Client: The target is serine acetyltransferase from the Terrabacteria group, possibly just one domain of it: MISTREQLRGVLDHERALYEGATARDHLERIITHDISLRVYRFVSLLRKTEFHHNRSGFLSKLCYAWYRRRKNMLGERLGIEIWDNTFDAGLRIYHAGNIVVNGNSRIGKNCRLHGSNCIGNDGYSEGSPTIGDNVRLGVGAKVIGDVTIADDVTIAAGAVVVDSFVERGVTIGGVPARRIK

The starting design is a 64-residue minibinder: MRSERISAYLERFNRKKNNGDYDFDEDDYDMLDELFEMADDGEMSDAELEQFFEIVFFFFLYGR

This is the structural model for those sequences.
């Protein structure tokens, strides 16, 4: 939970590095060519500023929260990304924009990797939403649905639909419905 | 330098308000982001805060 300016600065700096090129030349090339990765980082930075102001009290914090939430939603509409504040811990890496939806009651740990077309949320019939550990990777089109728990270091294969808990660290799961592969 | 920027940005948005200019570009949004941060950081005088609140309500209601 981001609630101090030091915490905000640390998360912004950490996450910025995930979206920059490996060299100054690569970064400049991304700027010149209007690369999607820089626009995705802009979304993530607005998400973190939204969290920071949401987690503080006071009239100005509420005004800033409303402002950054508006800015995040505007860019999210263009990128096809709907993520509520206070759902992901630090180190969120989104590789491809488009059709990403994360329910506000979902809790995802550090260093999550989303490869695009991902859904994390409830099943529409119950109130439970996923709890996902650290360093989890979701392949393109992977979905995690319902009141399930996913352990640290789990890899969710492309196109998988996860509707059960997987509490063993580091396993690879896939398929519809998802089952352990490795 | 941030205090000079506050005055310049407030004047810019006061002109937009007075002219009924509802079209904001990416630079306008970036300037408003900075104004919100400077207000939150306590860097505005009471007079600057009053102008800021008027601009925010105008932009919240009419800005595009």
């Amino acid at each position: 939970m981001i609630s101090t300016r030091e915490q905000l600065r640390g998360v912004l700096d950490h996450e910025r590095a995930l979206y920059e090129g490996a060299t100054a030349r690569d970064h400049l090339e991304r700027i010149i060519t209007h690369d999607i990765s820089l626009r995705v980082y802009r979304f993530v930075s607005l998400l973190r500023k939204t969290e920071f102001h949401h987690n503080r009290s006071g009239f100005l914090s509420k005004l800033c929260y409303a402002w950054y939430r508006r800015r995040k939603n505007m860019l999210g509409e263009r990128l096809g990304i709907e993520i509520w504040d206070n759902t992901f811990d630090a180190g969120l890496r989104i590789y491809h924009a488009g059709n990403i939806v994360v329910n506000g009651n979902s809790r995802i740990g550090k260093n999550c990797r989303l490869h695009g077309s991902n859904c994390i949320g409830n099943d529409g019939y119950s109130e439970g939403s996923p709890t996902i550990g650290d360093n989890v990777r979701l392949g393109v089109g992977a979905k995690v649905i319902g009141d399930v728990t996913i352990a640290d270091d789990v890899t969710i294969a492309a196109g998988a639909v996860v509707v059960d808990s997987f509490v063993e660290r580091g396993v690879t799961i896939g398929g519809v419905p998802a089952r352990r592969i490795k | 330098m941030r205090s000079e920027r506050i005055s310049a940005y407030l004047e810019r948005f006061n002109r937009k308000k007075n002219n009924g200019d509802y079209d904001f570009d990416e630079d306008d949004y970036d300037m408003l982001d900075e104004l919100f941060e400077m207000a939150d950081d306590g860097e505005m005088s009471d007079a600057e805060l009053e102008q800021f609140f008027e601009i925010v309500f105008f932009f919240f209601l009419y800005g595009r």

What is the site like?

Consultant: It is a helical surface where the target's hydrophobic F59, L60, L63, C64 and W67 lie beside its positively charged R5, R42 and R71. The binder's second helix offers acidic and hydrophobic side chains, and its third adds more packing. All structures and outcomes here are computed, with effects on binding judged from predicted interfaces rather than measured.

Client: Mutations are always in the binder, and each trial is compared with the reference, the best design so far. What does D30Y/D33Y do?

Consultant: Predicted affinity falls steeply. Both aspartates form salt bridges with the target's R42 and R71, and D33 also hydrogen-bonds to its W67 and Y68. The variant has no reliable placement, plausibly because bulky, neutral tyrosines cannot pair with those charges.

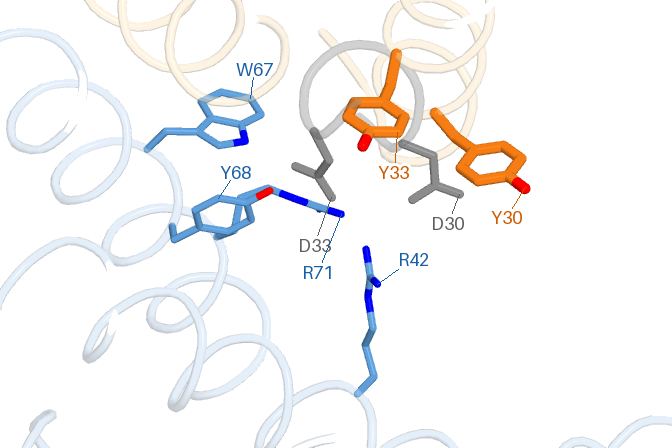
D30Y/D33Y overlaid on the reference pose near target R42, W67, Y68 and R71, with old side chains gray, new ones orange and target residues blue. In every panel, a dashed line is a polar contact in that particular model; the text counts only contacts that most of the models share.

Client: And D33Y/F59Y?

Consultant: The modelled interface deteriorates severely, and no dependable pose emerges. Besides removing D33's charge, this adds a hydroxyl to the binder's F59, a third-helix ring resting against target W67. Either could be responsible.

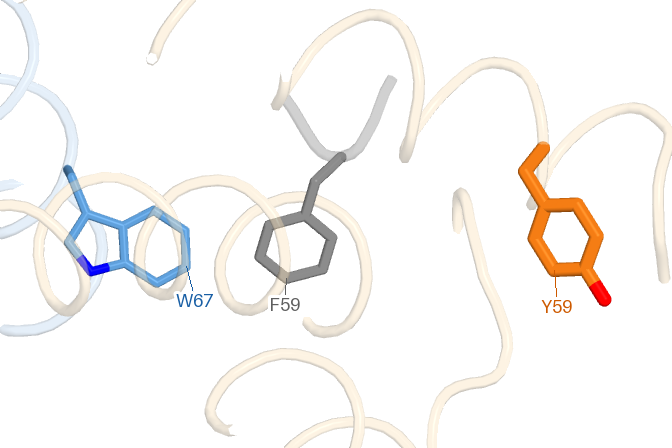
F59Y overlaid on the reference pose beside target W67.

Client: What about E26D/G63V?

Consultant: Predicted affinity rises, and this becomes the reference. In the second helix, E26 grazes target R71, whereas D26 grazes R78. In the closing loop, G63 only brushes target R70, while V63 makes a backbone hydrogen bond to it. Binder D33 also gains packing against target Y68. Valine may steady the loop, but the two mutations' contributions cannot be separated.

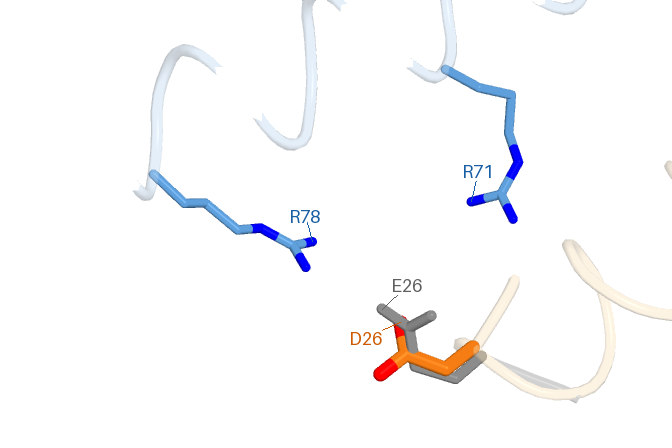
E26D with target R71 and R78.

Client: How does D33V/R64Y fare?

Consultant: There is a large decrease in predicted affinity. Valine cannot reproduce D33's salt bridge to target R71 or its hydrogen bond to W67. The binder's R64, in the closing loop, has a backbone hydrogen bond to target R70, which tyrosine could in principle keep. That points toward D33V, though the pose is too uncertain to check.

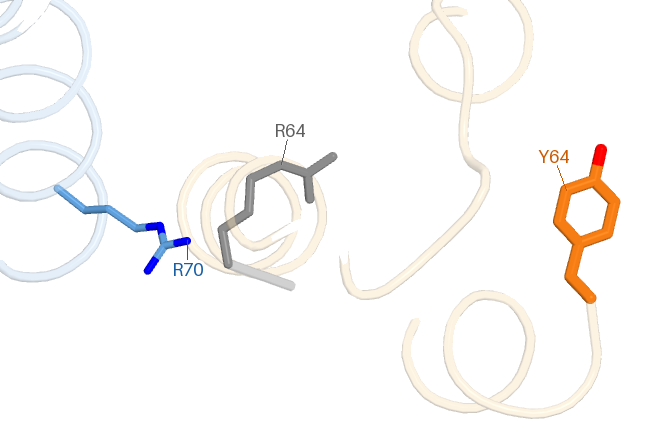
R64Y overlaid on the reference pose beside target R70.

Client: Y29S/F52N?

Consultant: The modelled interface deteriorates sharply, leaving no trustworthy pose. Binder Y29 lies against target W67, R71 and M74, a surface serine is too small to cover. Binder F52 hardly reaches target L63, but a polar asparagine there might weaken the binder's own core.

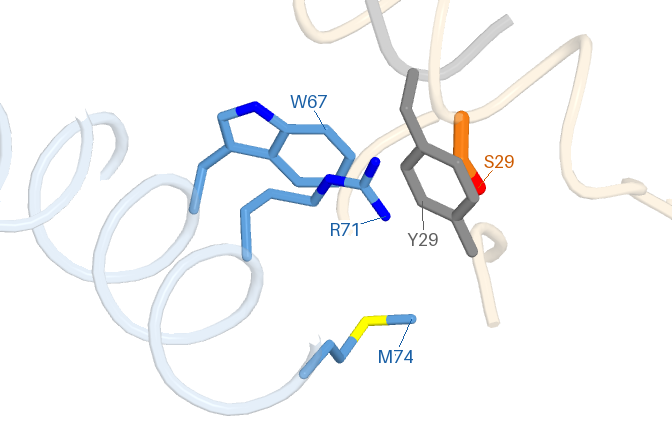
Y29S with target W67, R71 and M74.

Client: What happens with E37D/L61K?

Consultant: The modelled interface improves, so both mutations join the reference. E37, in the second helix, packs against and hydrogen-bonds to target Y68. The shorter D37 keeps a hydrogen bond, adds another involving backbone, and forms a salt bridge with target K49. Binder D40 gains a backbone hydrogen bond to target R5 but leaves C64, while binder D33 shifts its packing from target Y68 to R71. Position 61 has no lasting contact either way, so better placement of the charge at 37 is the likelier explanation.

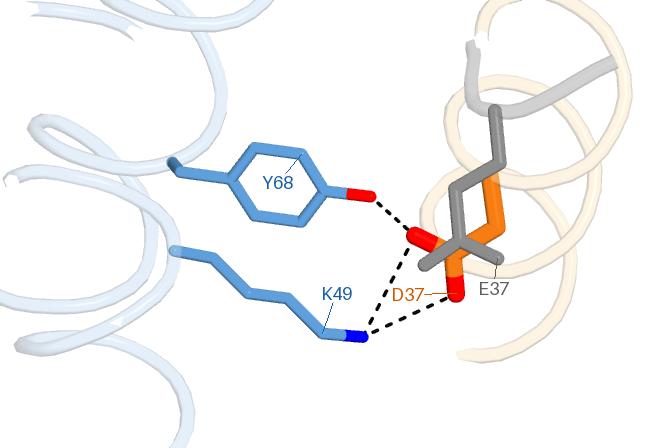
E37D with target K49 and Y68.

Client: And D26M/D40E?

Consultant: Predicted affinity decreases. Binder D26 by now forms a salt bridge with target R78, and methionine loses that contact. The longer E40 gives up target R5 for a salt bridge with R56, hydrogen bonds to H53 and S61, and packing around L60 and C64. Binder D33 and D37 also lose their bridges to target R42 and K49. The new contacts apparently fail to repay the disturbed charge network.

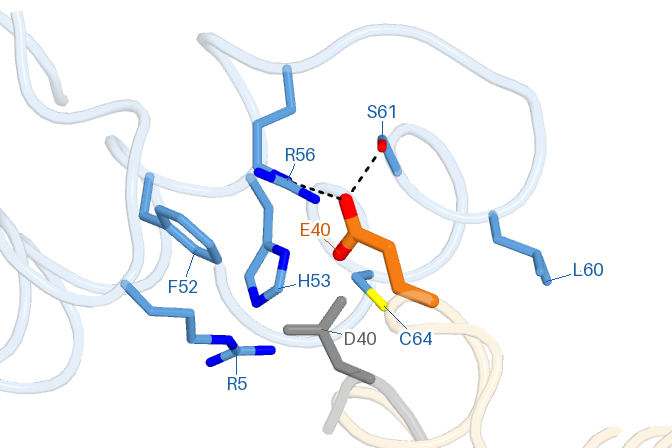
D40E with target residues including R5, H53, R56 and S61.

Client: What does Y22T/F59Y give?

Consultant: A large fall in predicted affinity, with no reliable pose. Binder Y22 sits in a loop without lasting target contact, whereas binder F59 now packs against target W67 and R70. The added hydroxyl may fit poorly there, although threonine could also alter the loop.

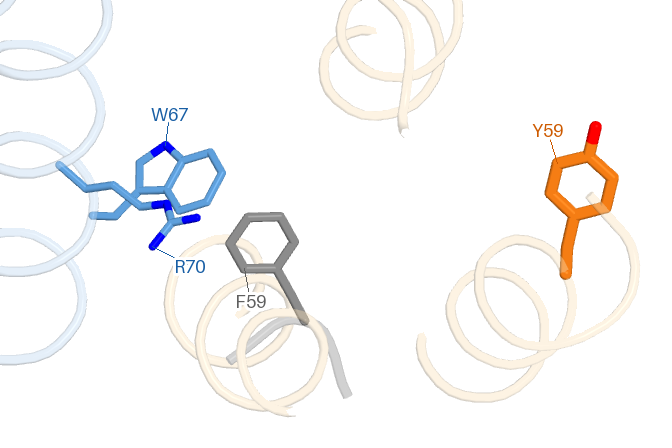
F59Y overlaid on the reference pose with target W67 and R70.

Client: How about D37E/D40P?

Consultant: The modelled interface deteriorates badly, and the binder's placement becomes uncertain. Glutamate reverts position 37, putting the bridge to target K49 at risk. Proline removes the charge facing target R5 and tends to disrupt helices. Since earlier designs dock with E37, proline is the stronger suspect.

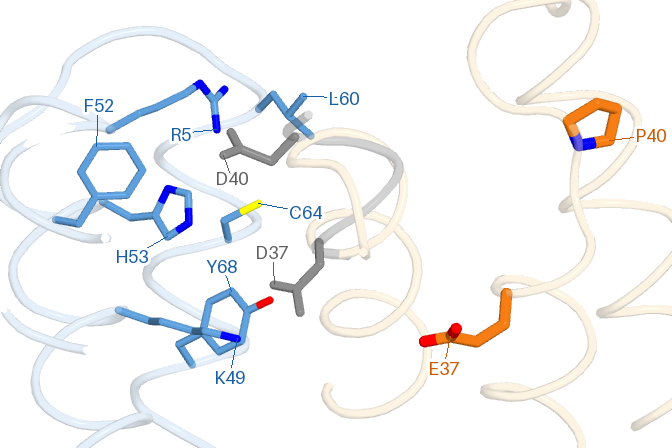
D37E/D40P overlaid on the reference pose with target residues including R5, K49, H53 and Y68.

Client: A47E/F59Y?

Consultant: Predicted affinity falls a long way, without a credible pose. Binder A47, in the third helix, makes no persistent target contact. Suspicion therefore grows that tyrosine disturbs the packing against target W67 and R70, though an effect of glutamate on the fold remains possible.

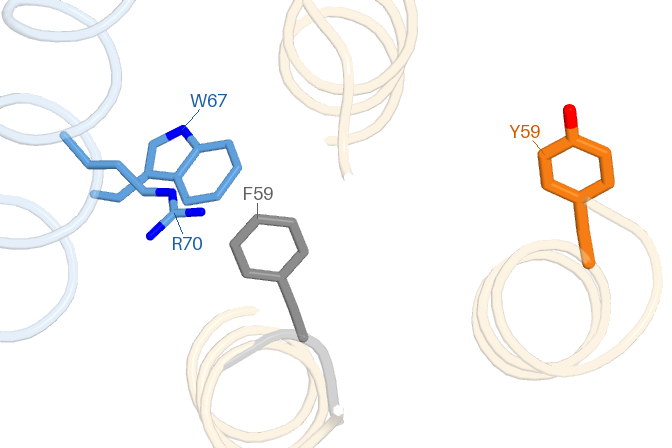
F59Y beside target W67 and R70, overlaid on the reference pose.

Client: What about D30N/L32F?

Consultant: Predicted affinity decreases greatly, and the model cannot place the variant with confidence. Asparagine keeps D30's shape but lacks the charge for its salt bridge with target R71. Phenylalanine may crowd target W67, where the binder's L32 packs. Both are plausible causes.

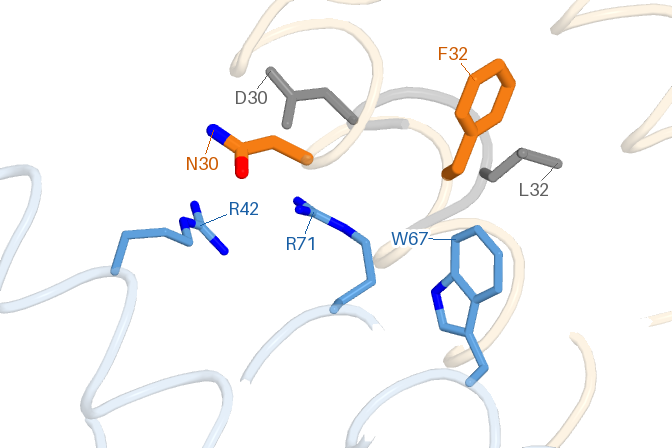
D30N/L32F with target R42, W67 and R71.

Client: And R2K/D41A?

Consultant: The modelled interface deteriorates markedly. Binder D41, at the end of the second helix, forms a salt bridge with target R5, while alanine holds no contact. Position 2, in the first helix, stays clear of the target with either residue, so the lost bridge probably matters more.

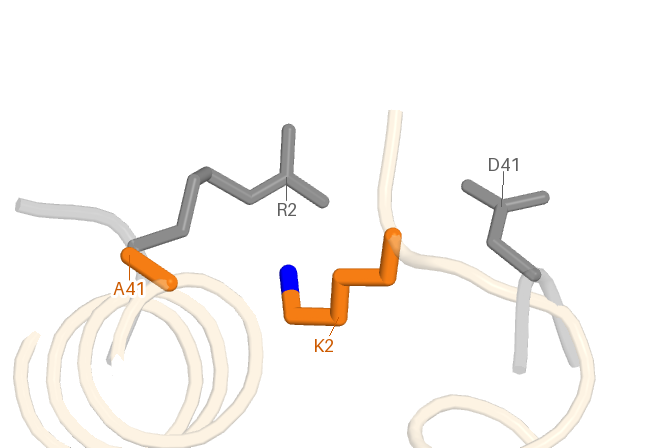
R2K/D41A with the old binder overlaid on the new pose and no target residue near enough to draw.

Client: What comes of V56A/F59Y?

Consultant: Predicted affinity drops steeply, and no pose is dependable. Binder V56 only skims target L63, though alanine could loosen the third helix's packing. Tyrosine again changes the ring that meets target W67 and R70.

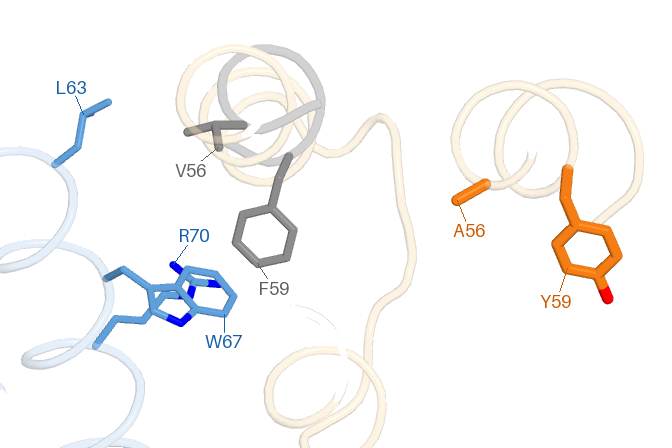
V56A/F59Y overlaid on the reference pose with target L63, W67 and R70.

Client: And D41A/F59Y together?

Consultant: The modelled interface deteriorates greatly, and the binder shifts position. The bridge from binder D41 to target R5 disappears, as does binder F59's packing against target W67 and R70, and neither replacement finds a stable contact. Losing well-separated anchors could explain the movement.

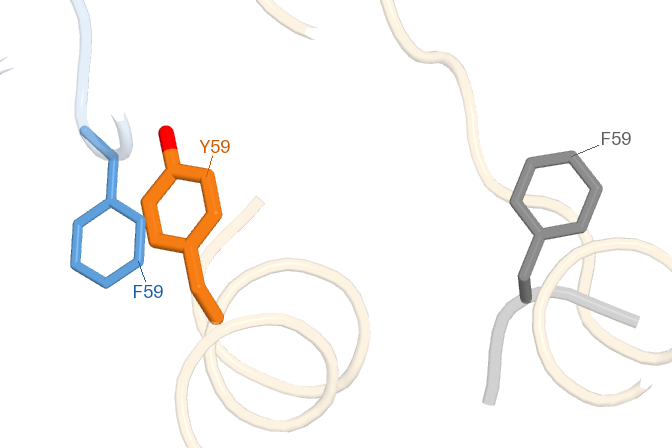
F59Y with the old binder overlaid on the new pose, alongside the target's own F59.

Client: How does D33E/F60Q turn out?

Consultant: Predicted affinity falls sharply, with no convincing pose. Glutamate retains D33's charge, but its extra length may spoil the fit among target R42, W67 and R71. Meanwhile, polar glutamine replaces the binder's F60, another ring against target W67, so this does not prove that position 33 requires aspartate.

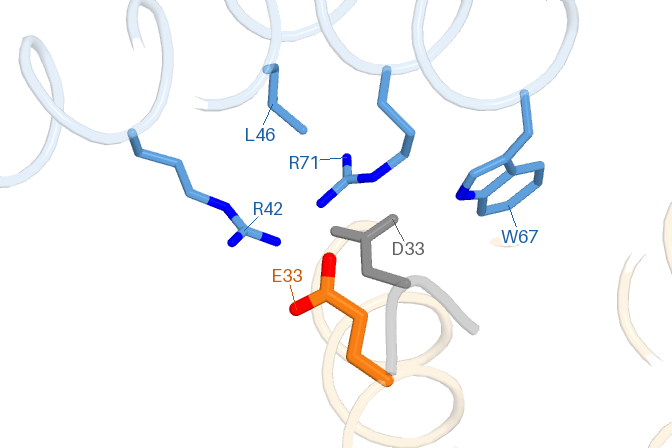
D33E overlaid on the reference pose with target R42, L46, W67 and R71.

Client: F59H/R64Y?

Consultant: The modelled interface deteriorates severely, leaving the pose unresolved. Histidine is smaller and more polar than binder F59, so it may cover target W67 and R70 less well. R64Y changes the residue holding a backbone hydrogen bond to target R70, and could share the blame.

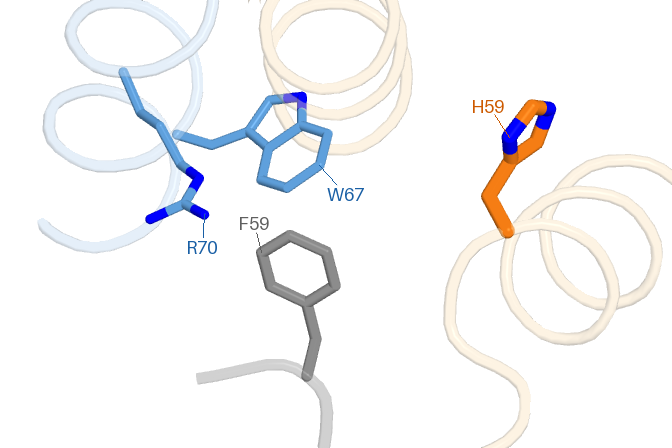
F59H overlaid on the reference pose with target W67 and R70.

Client: What does F36I/R64K do?

Consultant: Predicted affinity decreases substantially. Binder F36 spans target L63, C64, W67 and Y68, and the smaller, branched isoleucine keeps all but L63. Binder K64 loses the backbone hydrogen bond to target R70, merely brushing R70 and M74. Even these conservative replacements seem to loosen the fit.

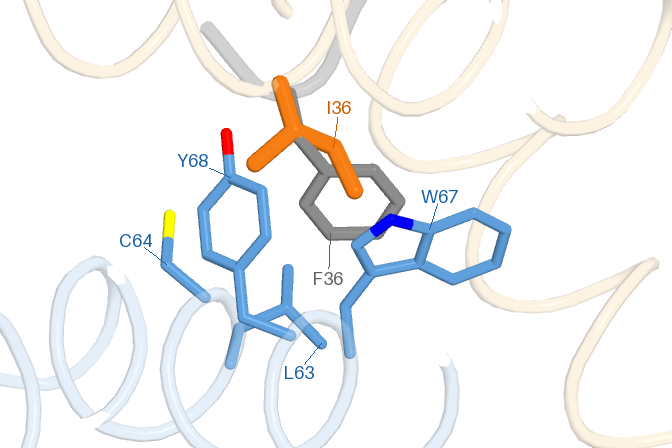
F36I with target L63, C64, W67 and Y68.

Client: And F36M/F59E?

Consultant: Predicted affinity falls heavily, and there is no reliable pose to inspect. Flexible methionine lacks the flat ring that binder F36 sets against the hydrophobic patch. Glutamate at binder position 59 might pair with target R70, but it sacrifices aromatic packing against W67.

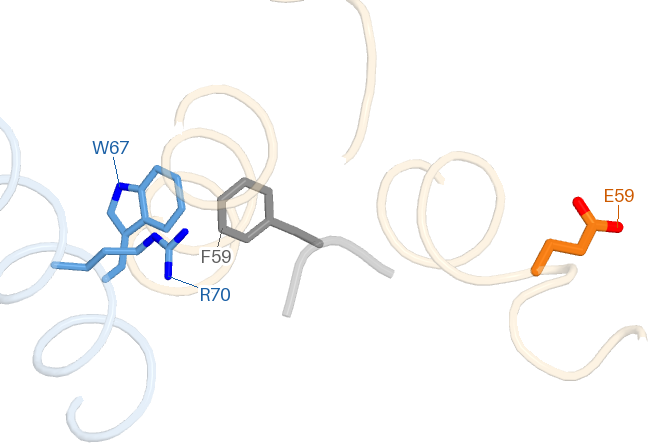
F59E overlaid on the reference pose with target W67 and R70.

Client: Which design is best overall?

Consultant: The one carrying E26D/E37D/L61K/G63V. Its modelled interface is confident and improves greatly on the starting design's. Its sequence is: MRSERISAYLERFNRKKNNGDYDFDDDDYDMLDELFDMADDGEMSDAELEQFFEIVFFFFKYVR

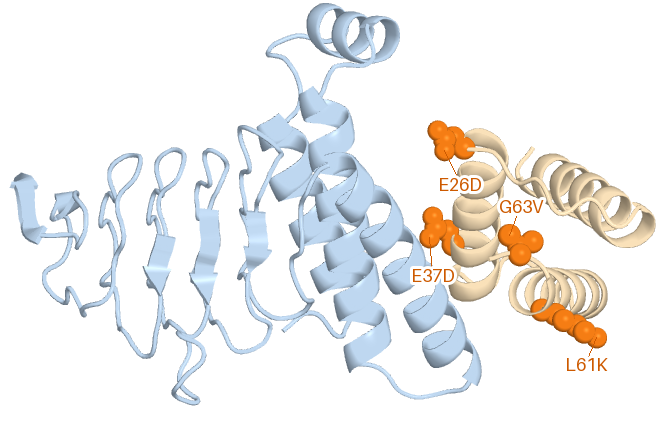
The whole final complex, with the target pale blue, the binder pale orange and side chains that differ from the start as orange spheres.

Client: So what does this target want from a binder?

Consultant: The predictions favor a hydrophobic center bordered by short acidic side chains. The binder's Y29, L32, F36, F59 and F60 gather around target W67, while binder F53 covers the target's F59, L60 and L63. Phenylalanine looks best at binder positions 36 and 59.

Along the second helix, they favor aspartates: D26 for target R78, D30 for R71, D33 for R42 and R71, D37 for K49 and Y68, and D40 and D41 for R5. The closing loop should keep a backbone hydrogen bond to target R70.

They disfavor neutralizing or lengthening those acids, putting proline at binder position 40, and shrinking the contacting rings or making them more polar, even with tyrosine at 59. Because every trial pairs two mutations, these preferences are inferences from the overall pattern.